The binder covers an edge of the target where a strand runs between loops, offering exposed backbone for hydrogen bonds alongside greasy and aromatic side chains, with a few charged groups nearby. The target is a SagB family peptide dehydrogenase from Heyndrickxia sporothermodurans, and the sequence shown may be one domain of it. The binder is a nanobody. Every structure and every outcome below is a model's prediction; nothing here was measured in a laboratory.

Target sequence: MSKIHSRTDLTNNNLHNFVNNVESFHSTVFQKHKKIVKPTNLIYSNRKTSRDFNENKEIKEEDFEYILNNLYNSYPSAGGFYDVYSYLFINNVESYPSGIYHYNFSDEKPKCIYAGDIKAFVETANIQHEIINKSSFFILFCADTRRYIKKYGERGYRFLMLETGHISQNVINLSSSLNIGNFSCGGYLDNRYKDVLELNDYEIITHQLALGINII

Starting nanobody: QVQLQESGGGLVQPGGSLRLSCAASGFTFSDYVMGWFRQAPGKEREFVAASLSINGSTNYADSVKGRFTISTDNAKNTVYLQMNSLNSGDTAVYYCAAAPLGSLYVTRPENYQYWGQGTQVTVSS

Here is the predicted structure of the unmutated complex.
């Protein structure tokens, strides 16, 4: 596995420094970028990050399956590999018991790995666990790195992050079109997920995205 | 009382097919994960397949994927295992298992609360 990937892992040993850096940035005076507004068609609507989910509201089965059926559509993949896949951590989706599900583009339905309450685990694995645990489900994007590393070396790591970004933006657009809230949440402890999912050394976690019903 | 009763085992030639049935009583199928496990002599019990009847989610061991199909009939409280293209490595006692939804890893036999008595499948070589 590339050294650059392992250096980006968030662990119990470096969590404190990560949190301190984040909090210090918020206390410093930085000028935010001013958006230059050009004439636009608002068909895409203003995307907005959701931070307050209603944990008592479920996502309907048909909306959930619509998101999954389109999750891996129409994005570029380096080398044409398409080796990014997902774990779905479900709290509150109609007809889907809470648990952990595996899903890739060749699957018709997600495959249940673990059936049970996930909230205690989420607390151990995430800085922003309070927001995530109120979501209906979240997607943990994972990748098999072997073909990317073989073809591109360490630069393959960069391509995987970009590829995940393409997929994640598709999900954000899909969820927005269904009035389902979304929250990109990168403050997770990689090793906690690797252990619970029993990931191989050549598999990495690339991103995390929570979806749920907004509180108004 | 939860009870599971397997049937359909027997002797079959390589390349043949069998369909195992597991009649369940004492619980509502949609509240449970239903699984098939097998144990060859001298080996540990291993996962074969599982199904969540509420949404049709299925999970298969790599060694049987594409050859075996798990299905359920909720009206009859029965789970089936269709086994095609059998080979000598499939010889084992096959067990039906059930676990209520909650705190289980689907592939782990220790997470299942209820077990049938087993049915022998023998693939003659």
């Amino acid at each position: 596995m590339s050294k650059i990937h392992s250096r980006t892992d968030l662990t119990n040993n470096n969590l404190h420094n990560f949190v301190n850096n984040v909090e210090s940035f918020h206390s410093t005076v930085f000028q935010k970028h001013k958006k230059i507004v050009k004439p636009t068609n608002l068909i895409y609507s203003n995307r907005k990050t959701s931070r307050d989910f209603n944990e008592n509201k479920e996502i309907k089965e048909e909306d959930f399956e619509y998101i999954l059926n389109n999750l891996y559509n129409s994005y570029p993949s380096a080398g044409g590999f398409y080796d990014v896949y997902s774990y779905l951590f479900i709290n509150n989706v109609e007809s889907y018991p809470s648990g952990i599900y595996h899903y890739n583009f060749s699957d018709e339905k997600p495959k249940c790995i673990y059936a049970g309450d996930i909230k205690a685990f989420v607390e151990t694995a995430n800085i922003q666990h309070e927001i995530i645990n109120k979501s209906s489900f979240f997607i943990l994007f994972c990748a098999d790195t072997r073909r990317y590393i073989k073809k591109y070396g360490e630069r393959g790591y960069r391509f995987l992050m970009l590829e995940t970004g393409h997929i994640s933006q598709n999900v954000i657009n899909l969820s927005s079109s269904l009035n389902i809230g979304n929250f990109s949440c990168g403050g997770y402890l990689d090793n906690r997920y690797k252990d619970v999912l029993e990931l191989n050394d050549y598999e990495i976690i690339t991103h995390q995205l929570a979806l749920g019903i907004n509180i108004i | 009382q939860v009870q599971l009763q397997e049937s359909g085992g027997g002797l079959v030639q390589p390349g043949g097919s069998l369909r195992l049935s597991c009649a369940a009583s004492g619980f509502t199928f949609s509240d449970y994960v239903m699984g098939w496990f097998r144990q060859a002599p001298g080996k540990e019990r291993e996962f074969v397949a599982a199904s969540l009847s509420i949404n049709g989610s299925t999970n298969y061991a790599d060694s049987v994927k594409g050859r075996f199909t798990i299905s359920t009939d909720n009206a009859k409280n029965t789970v089936y295992l269709q086994m095609n293209s059998l080979n000598s490595g499939d010889t084992a006692v096959y067990y039906c298992a059930a676990a209520p939804l909650g705190s289980l890893y689907v592939t782990r036999p220790e997470n299942y609360q209820y077990w049938g008595q087993g049915t022998q499948v023998t693939v003659s070589s």

Residues are numbered sequentially along each chain, not by an antibody scheme. In the starting model, the binder's CDR2 lies over target residues Ser95 to Pro97 and Pro110 to Cys112, while its CDR3 runs beside Cys112 to Ala115. Each round changes the parent, meaning the best design so far.

## Round 1: Y105P

Is the Y105P variant worse at binding than the parent?

Prediction: Yes, far worse, so the parent stays. Binder residue 105 sits in CDR3, where Tyr105 packs against the target's Tyr114. With proline, the model no longer places the binder confidently, so no new contacts can be read. A likely reason is that proline lacks the aromatic ring that covers Tyr114.

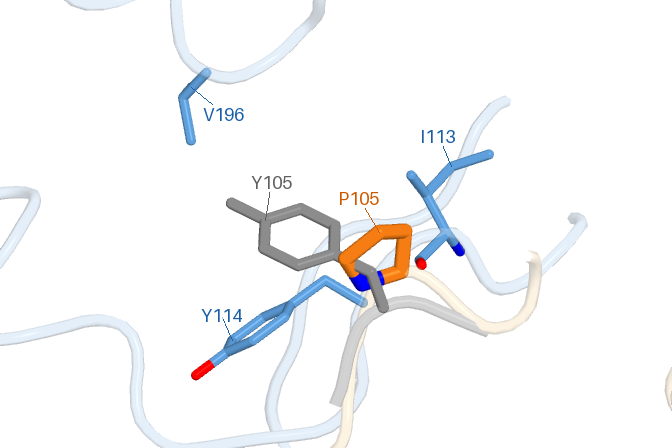
Close-up of Y105P laid onto the earlier design's pose, with the old side chain gray, the new one orange, and target residues Ile113, Tyr114 and Val196 blue. Dashes in these pictures mark polar contacts in a single prediction; the text goes by what most predictions agree on, which may be fewer bonds.

## Round 2: S57N/T58V/Y105G

Tell me if S57N/T58V/Y105G compromises binding.

Prediction: Yes, binding is badly compromised, and the parent is kept. In CDR2, the Ser57 side chain hydrogen-bonds to the target backbone at Pro110 and Cys112, and Thr58 only grazes Lys111. In CDR3, Tyr105 covers Tyr114. None of these contacts can be traced in the variant, whose placement is uncertain. Glycine offers no side chain to cover Tyr114, which may contribute, but the three mutations cannot be separated.

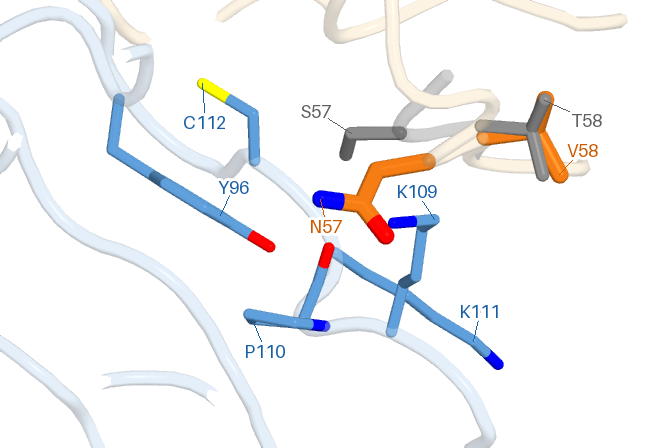
Close-up of S57N and T58V laid onto the earlier design's pose, with target residues Tyr96, Lys109, Pro110, Lys111 and Cys112.

## Round 3: G102D/S103D/Y105T

Is G102D/S103D/Y105T something I'd regret ordering, binding-wise?

Prediction: Probably; binding gets far worse, and the parent does not change. All three positions are in CDR3. Gly102 lightly touches the target's Ala115 and Gly116, Ser103 shares a backbone-to-backbone hydrogen bond with Ala115, and Tyr105 packs on Tyr114. The variant has no reliable pose. Two new negative charges beside small, uncharged target residues may be unwelcome, though the loss cannot be pinned on any one mutation.

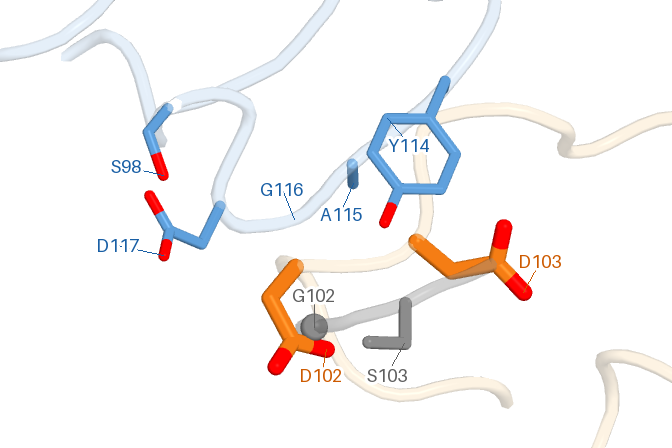
Close-up of G102D and S103D laid onto the earlier design's pose, with target residues Ser98, Tyr114, Ala115, Gly116 and Asp117.

## Round 4: Y105F

Is Y105F expected to be affinity-enhancing or affinity-reducing?

Prediction: Expected to be reducing, so tyrosine remains in the parent. Here the pose survives, and Phe105 still packs on the target's Tyr114 just as Tyr105 does. The mutation removes only a hydroxyl group, for which no target contact is listed. The contacts therefore do not explain the drop.

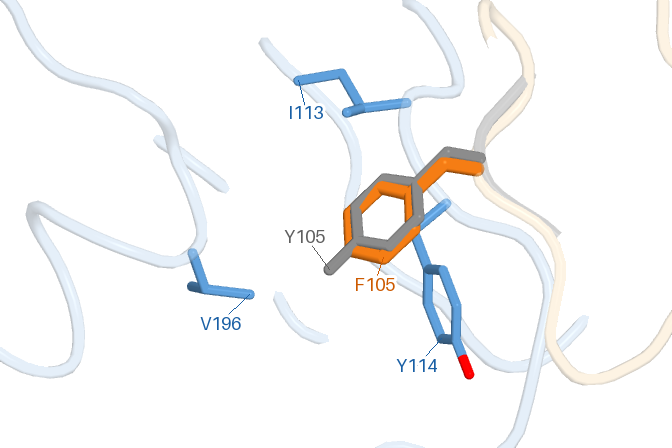
Close-up of Y105F, with target residues Ile113, Tyr114 and Val196.

## Round 5: Y105W

What happens to affinity for the target when Y105W is introduced into the binder?

Prediction: Affinity rises, and Y105W becomes part of the parent. Tyr105 packs on Tyr114 alone; Trp105 packs on Ile113, Tyr114 and Val196. The neighboring Leu104 loses its packing on Ala115, but the change is still favorable overall. The larger aromatic surface of tryptophan probably suits this mostly greasy patch.

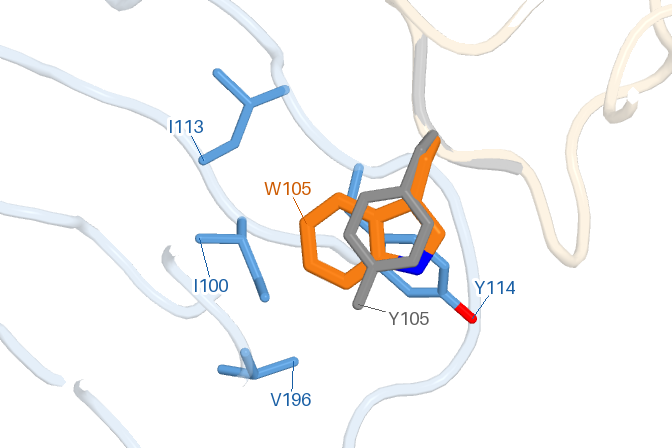
Close-up of Y105W, with target residues Ile100, Ile113, Tyr114 and Val196.

## Round 6: S103F

For binding to the target, is the S103F variant an upgrade or a downgrade?

Prediction: A downgrade, and a large one; the parent keeps serine. Residue 103 in CDR3 holds a backbone-to-backbone hydrogen bond with the target's Ala115. Phe103 keeps that bond, and Gly102 even gains a similar one to Ala115. The contacts do not account for the result. Phenylalanine's bulk is a possible cause, but no listed clash confirms it.

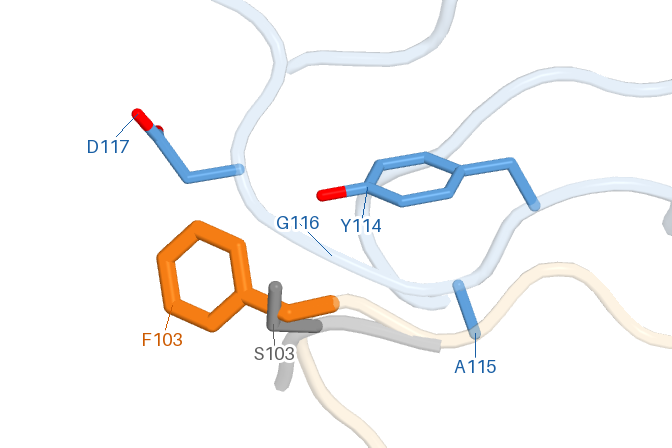
Close-up of S103F, with target residues Tyr114, Ala115, Gly116 and Asp117.

## Round 7: N59L

Is the N59L variant worse at binding than the parent?

Prediction: Yes, far worse, and the parent is retained. In CDR2, the Asn59 side chain hydrogen-bonds to the backbone of the target's Cys112 and also packs on Lys111. The leucine variant gives no trustworthy pose. Leucine's side chain cannot form hydrogen bonds, which plausibly explains the loss.

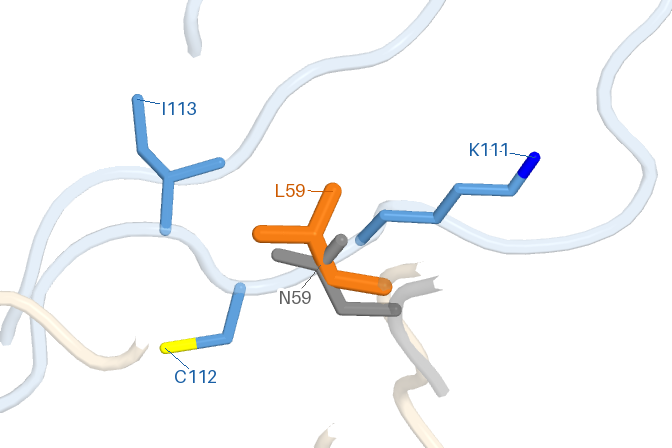
Close-up of N59L, with target residues Lys111, Cys112 and Ile113.

## Round 8: S57E/T58S/W105R

Tell me if S57E/T58S/W105R compromises binding.

Prediction: Yes, severely, and the parent carries on unaltered. Before the change, Ser57 bonds to the target backbone at Pro110 and Cys112, Thr58 makes slight contact with Lys111, and Trp105 covers Ile113, Tyr114 and Val196. Afterward the model cannot settle on a pose. Swapping an aromatic side chain for a charged one over greasy residues is a plausible problem, but the trio was tested only together.

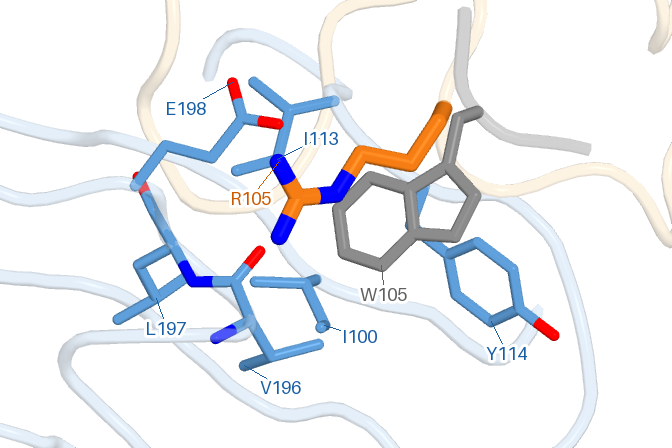
Close-up of W105R laid onto the earlier design's pose, with target residues Ile100, Ile113, Tyr114, Val196, Leu197 and Glu198.

## Round 9: N55Y

Is N55Y something I'd regret ordering, binding-wise?

Prediction: Probably; binding gets far worse, so Asn55 stays in the parent. This CDR2 side chain hydrogen-bonds to the backbone of the target's Ser95 and packs on Tyr96. With tyrosine, the binding arrangement becomes too uncertain to read. Tyrosine is much larger than asparagine, so it may not fit in the same space.

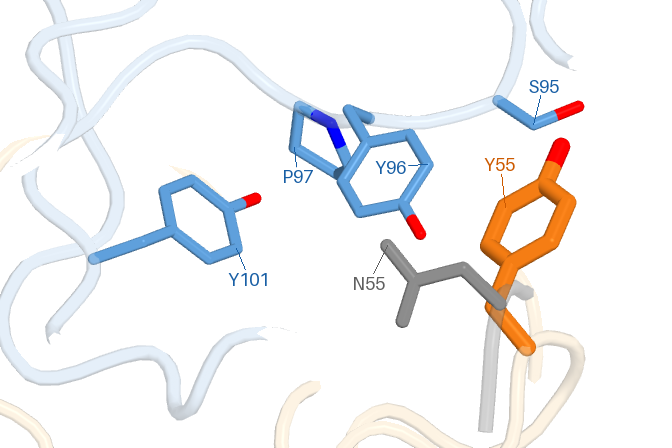
Close-up of N55Y laid onto the earlier design's pose, with target residues Ser95, Tyr96, Pro97 and Tyr101.

## Round 10: R108P

Is R108P expected to be affinity-enhancing or affinity-reducing?

Prediction: Expected to be strongly reducing; the parent is untouched. Arg108, late in CDR3, forms a salt bridge with the target's Glu198. Pro108 has no charge to offer and makes no lasting contact with the target. Proline also restricts the backbone, which may disturb the loop, so the lost salt bridge need not be the whole story.

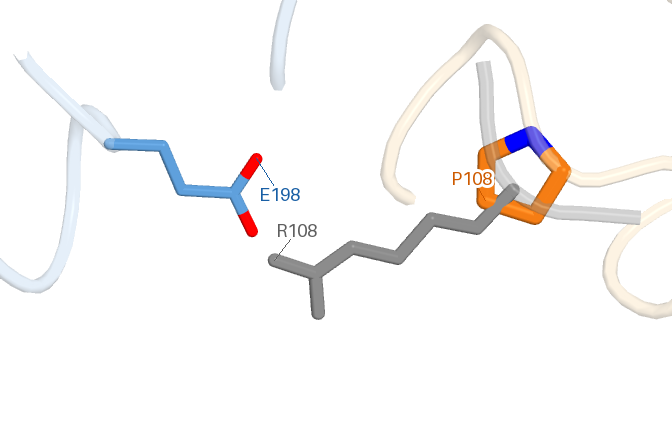
Close-up of R108P, with target residue Glu198.

## Round 11: V106A

What happens to affinity for the target when V106A is introduced into the binder?

Prediction: Affinity falls sharply, and valine remains in the parent. In CDR3, Val106 packs on the target's Cys112 and Ile113 and shares a backbone-to-backbone hydrogen bond with Ile113. The alanine variant has no dependable pose. Alanine has less greasy surface to bury, a likely weakness here.

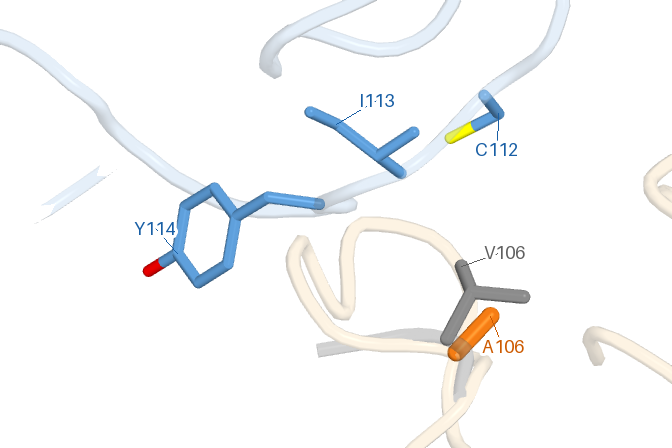
Close-up of V106A laid onto the earlier design's pose, with target residues Cys112, Ile113 and Tyr114.

## Round 12: N59G

For binding to the target, is the N59G variant an upgrade or a downgrade?

Prediction: A steep downgrade, leaving the parent as it was. Asn59 again starts with its side-chain hydrogen bond to the Cys112 backbone and its packing on Lys111. Glycine has no side chain to do either job, and the model finds no convincing pose. Like leucine, it cannot replace the hydrogen bond, which probably matters.

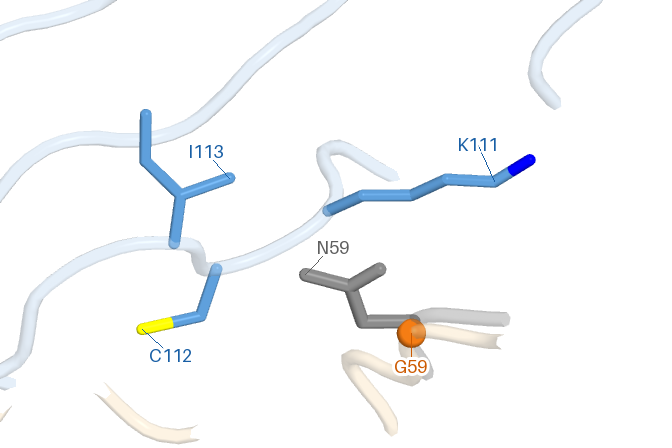
Close-up of N59G, with target residues Lys111, Cys112 and Ile113.

## Round 13: L104V

Is the L104V variant worse at binding than the parent?

Prediction: No, it's better, and L104V joins Y105W in the parent. In CDR3, Leu104 has a backbone-to-backbone hydrogen bond with the target's Ala115. Val104 keeps it and also packs on Ala115, restoring a contact that disappeared when Trp105 arrived. The smaller valine may simply fit better beside alanine in this setting.

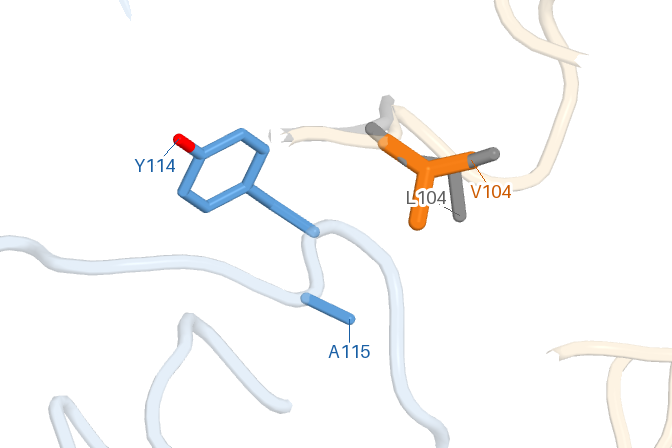
Close-up of L104V, with target residues Tyr114 and Ala115.

## Round 14: L52Y/G56Y/S57M

Tell me if L52Y/G56Y/S57M compromises binding.

Prediction: Yes, heavily, and the parent stands. All three are in CDR2: Leu52 packs on the target's Pro97 and Cys112, Gly56 skims Lys109, and Ser57 bonds to the backbone of Pro110 and Cys112. The variant's pose cannot be trusted. Methionine lacks serine's hydroxyl, so that hydrogen bonding is probably lost, but the two added tyrosines could matter as much.

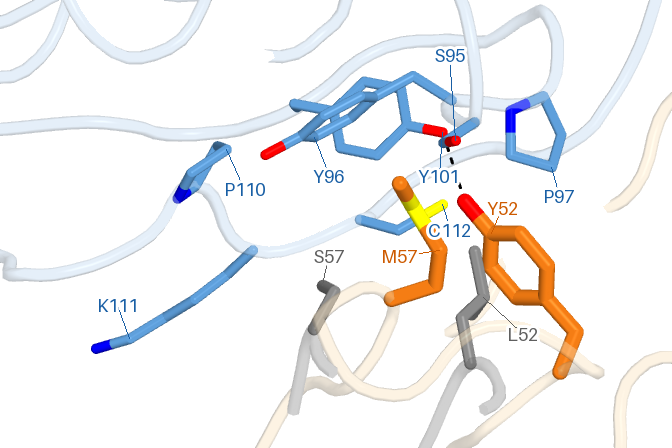
Close-up of S57M and L52Y, with target residues Ser95, Tyr96, Pro97, Tyr101, Pro110, Lys111 and Cys112.

## Round 15: L101F/G102L/R108H

Is L101F/G102L/R108H something I'd regret ordering, binding-wise?

Prediction: No, it improves binding, and all three mutations enter the parent. In CDR3, Leu101 packs on the target's Pro97, while Phe101 reaches both Pro97 and Ala115. Residue 102 still makes only light contact. His108 gives up the salt bridge with Glu198, and unchanged Ser103 gains a hydrogen bond to Tyr114. Phenylalanine's larger greasy surface may help, but the combination does not show which mutation is responsible.

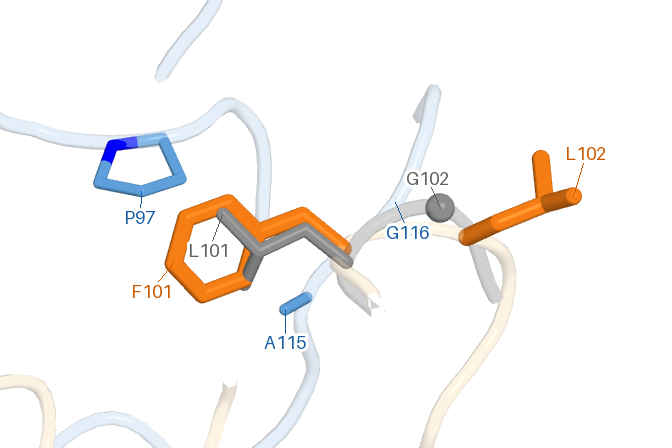
Close-up of L101F and G102L, with target residues Pro97, Ala115 and Gly116.

## The final design

The last parent is the overall best, predicted to bind far better than the starting design. It carries L101F/G102L/L104V/Y105W/R108H.

Final nanobody: QVQLQESGGGLVQPGGSLRLSCAASGFTFSDYVMGWFRQAPGKEREFVAASLSINGSTNYADSVKGRFTISTDNAKNTVYLQMNSLNSGDTAVYYCAAAPFLSVWVTHPENYQYWGQGTQVTVSS

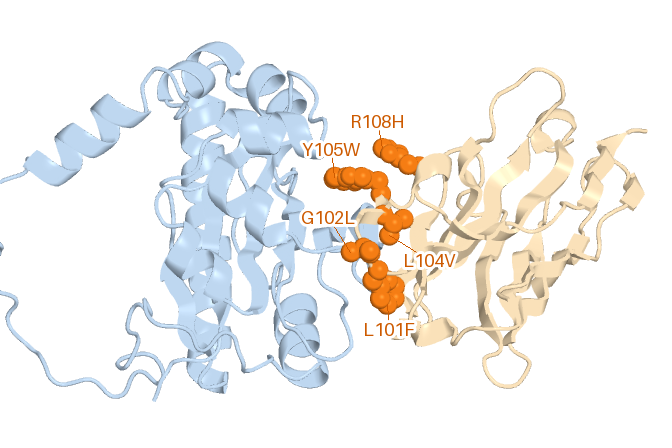
The whole final complex, with the target pale blue, the binder pale orange, and the side chains that differ from the start shown as orange spheres.

## What this target wants from a binder

The predictions favor a large aromatic side chain at binder position 105, over Ile113, Tyr114 and Val196. Tryptophan does best, tyrosine is next, and phenylalanine and proline each do worse than tyrosine. Glycine, threonine and arginine appear only in failed combinations. Nearby, Val106 should keep its greasy bulk, and valine at 104 is preferred to leucine once Trp105 is present. Ser103 is best left alone: phenylalanine fails there for reasons the contacts do not show.

In CDR2, the predictions favor small polar side chains that hydrogen-bond to the target's backbone. Asn59 tolerates neither leucine nor glycine, and Asn55 does not tolerate tyrosine. Ser57 and Leu52 look worth keeping, but their replacements were tried only in groups.

Phenylalanine at 101 is promising, though it is untested apart from its partners. At 108, proline is harmful, while histidine is acceptable within its combination, so the salt bridge to Glu198 seems dispensable there. Avoid proline at 105 and 108, and be wary of adding charge along CDR3 beside Tyr114 and Ala115. One untested concern remains: the binder's Lys65 sits near the target's Lys111, placing like charges close together.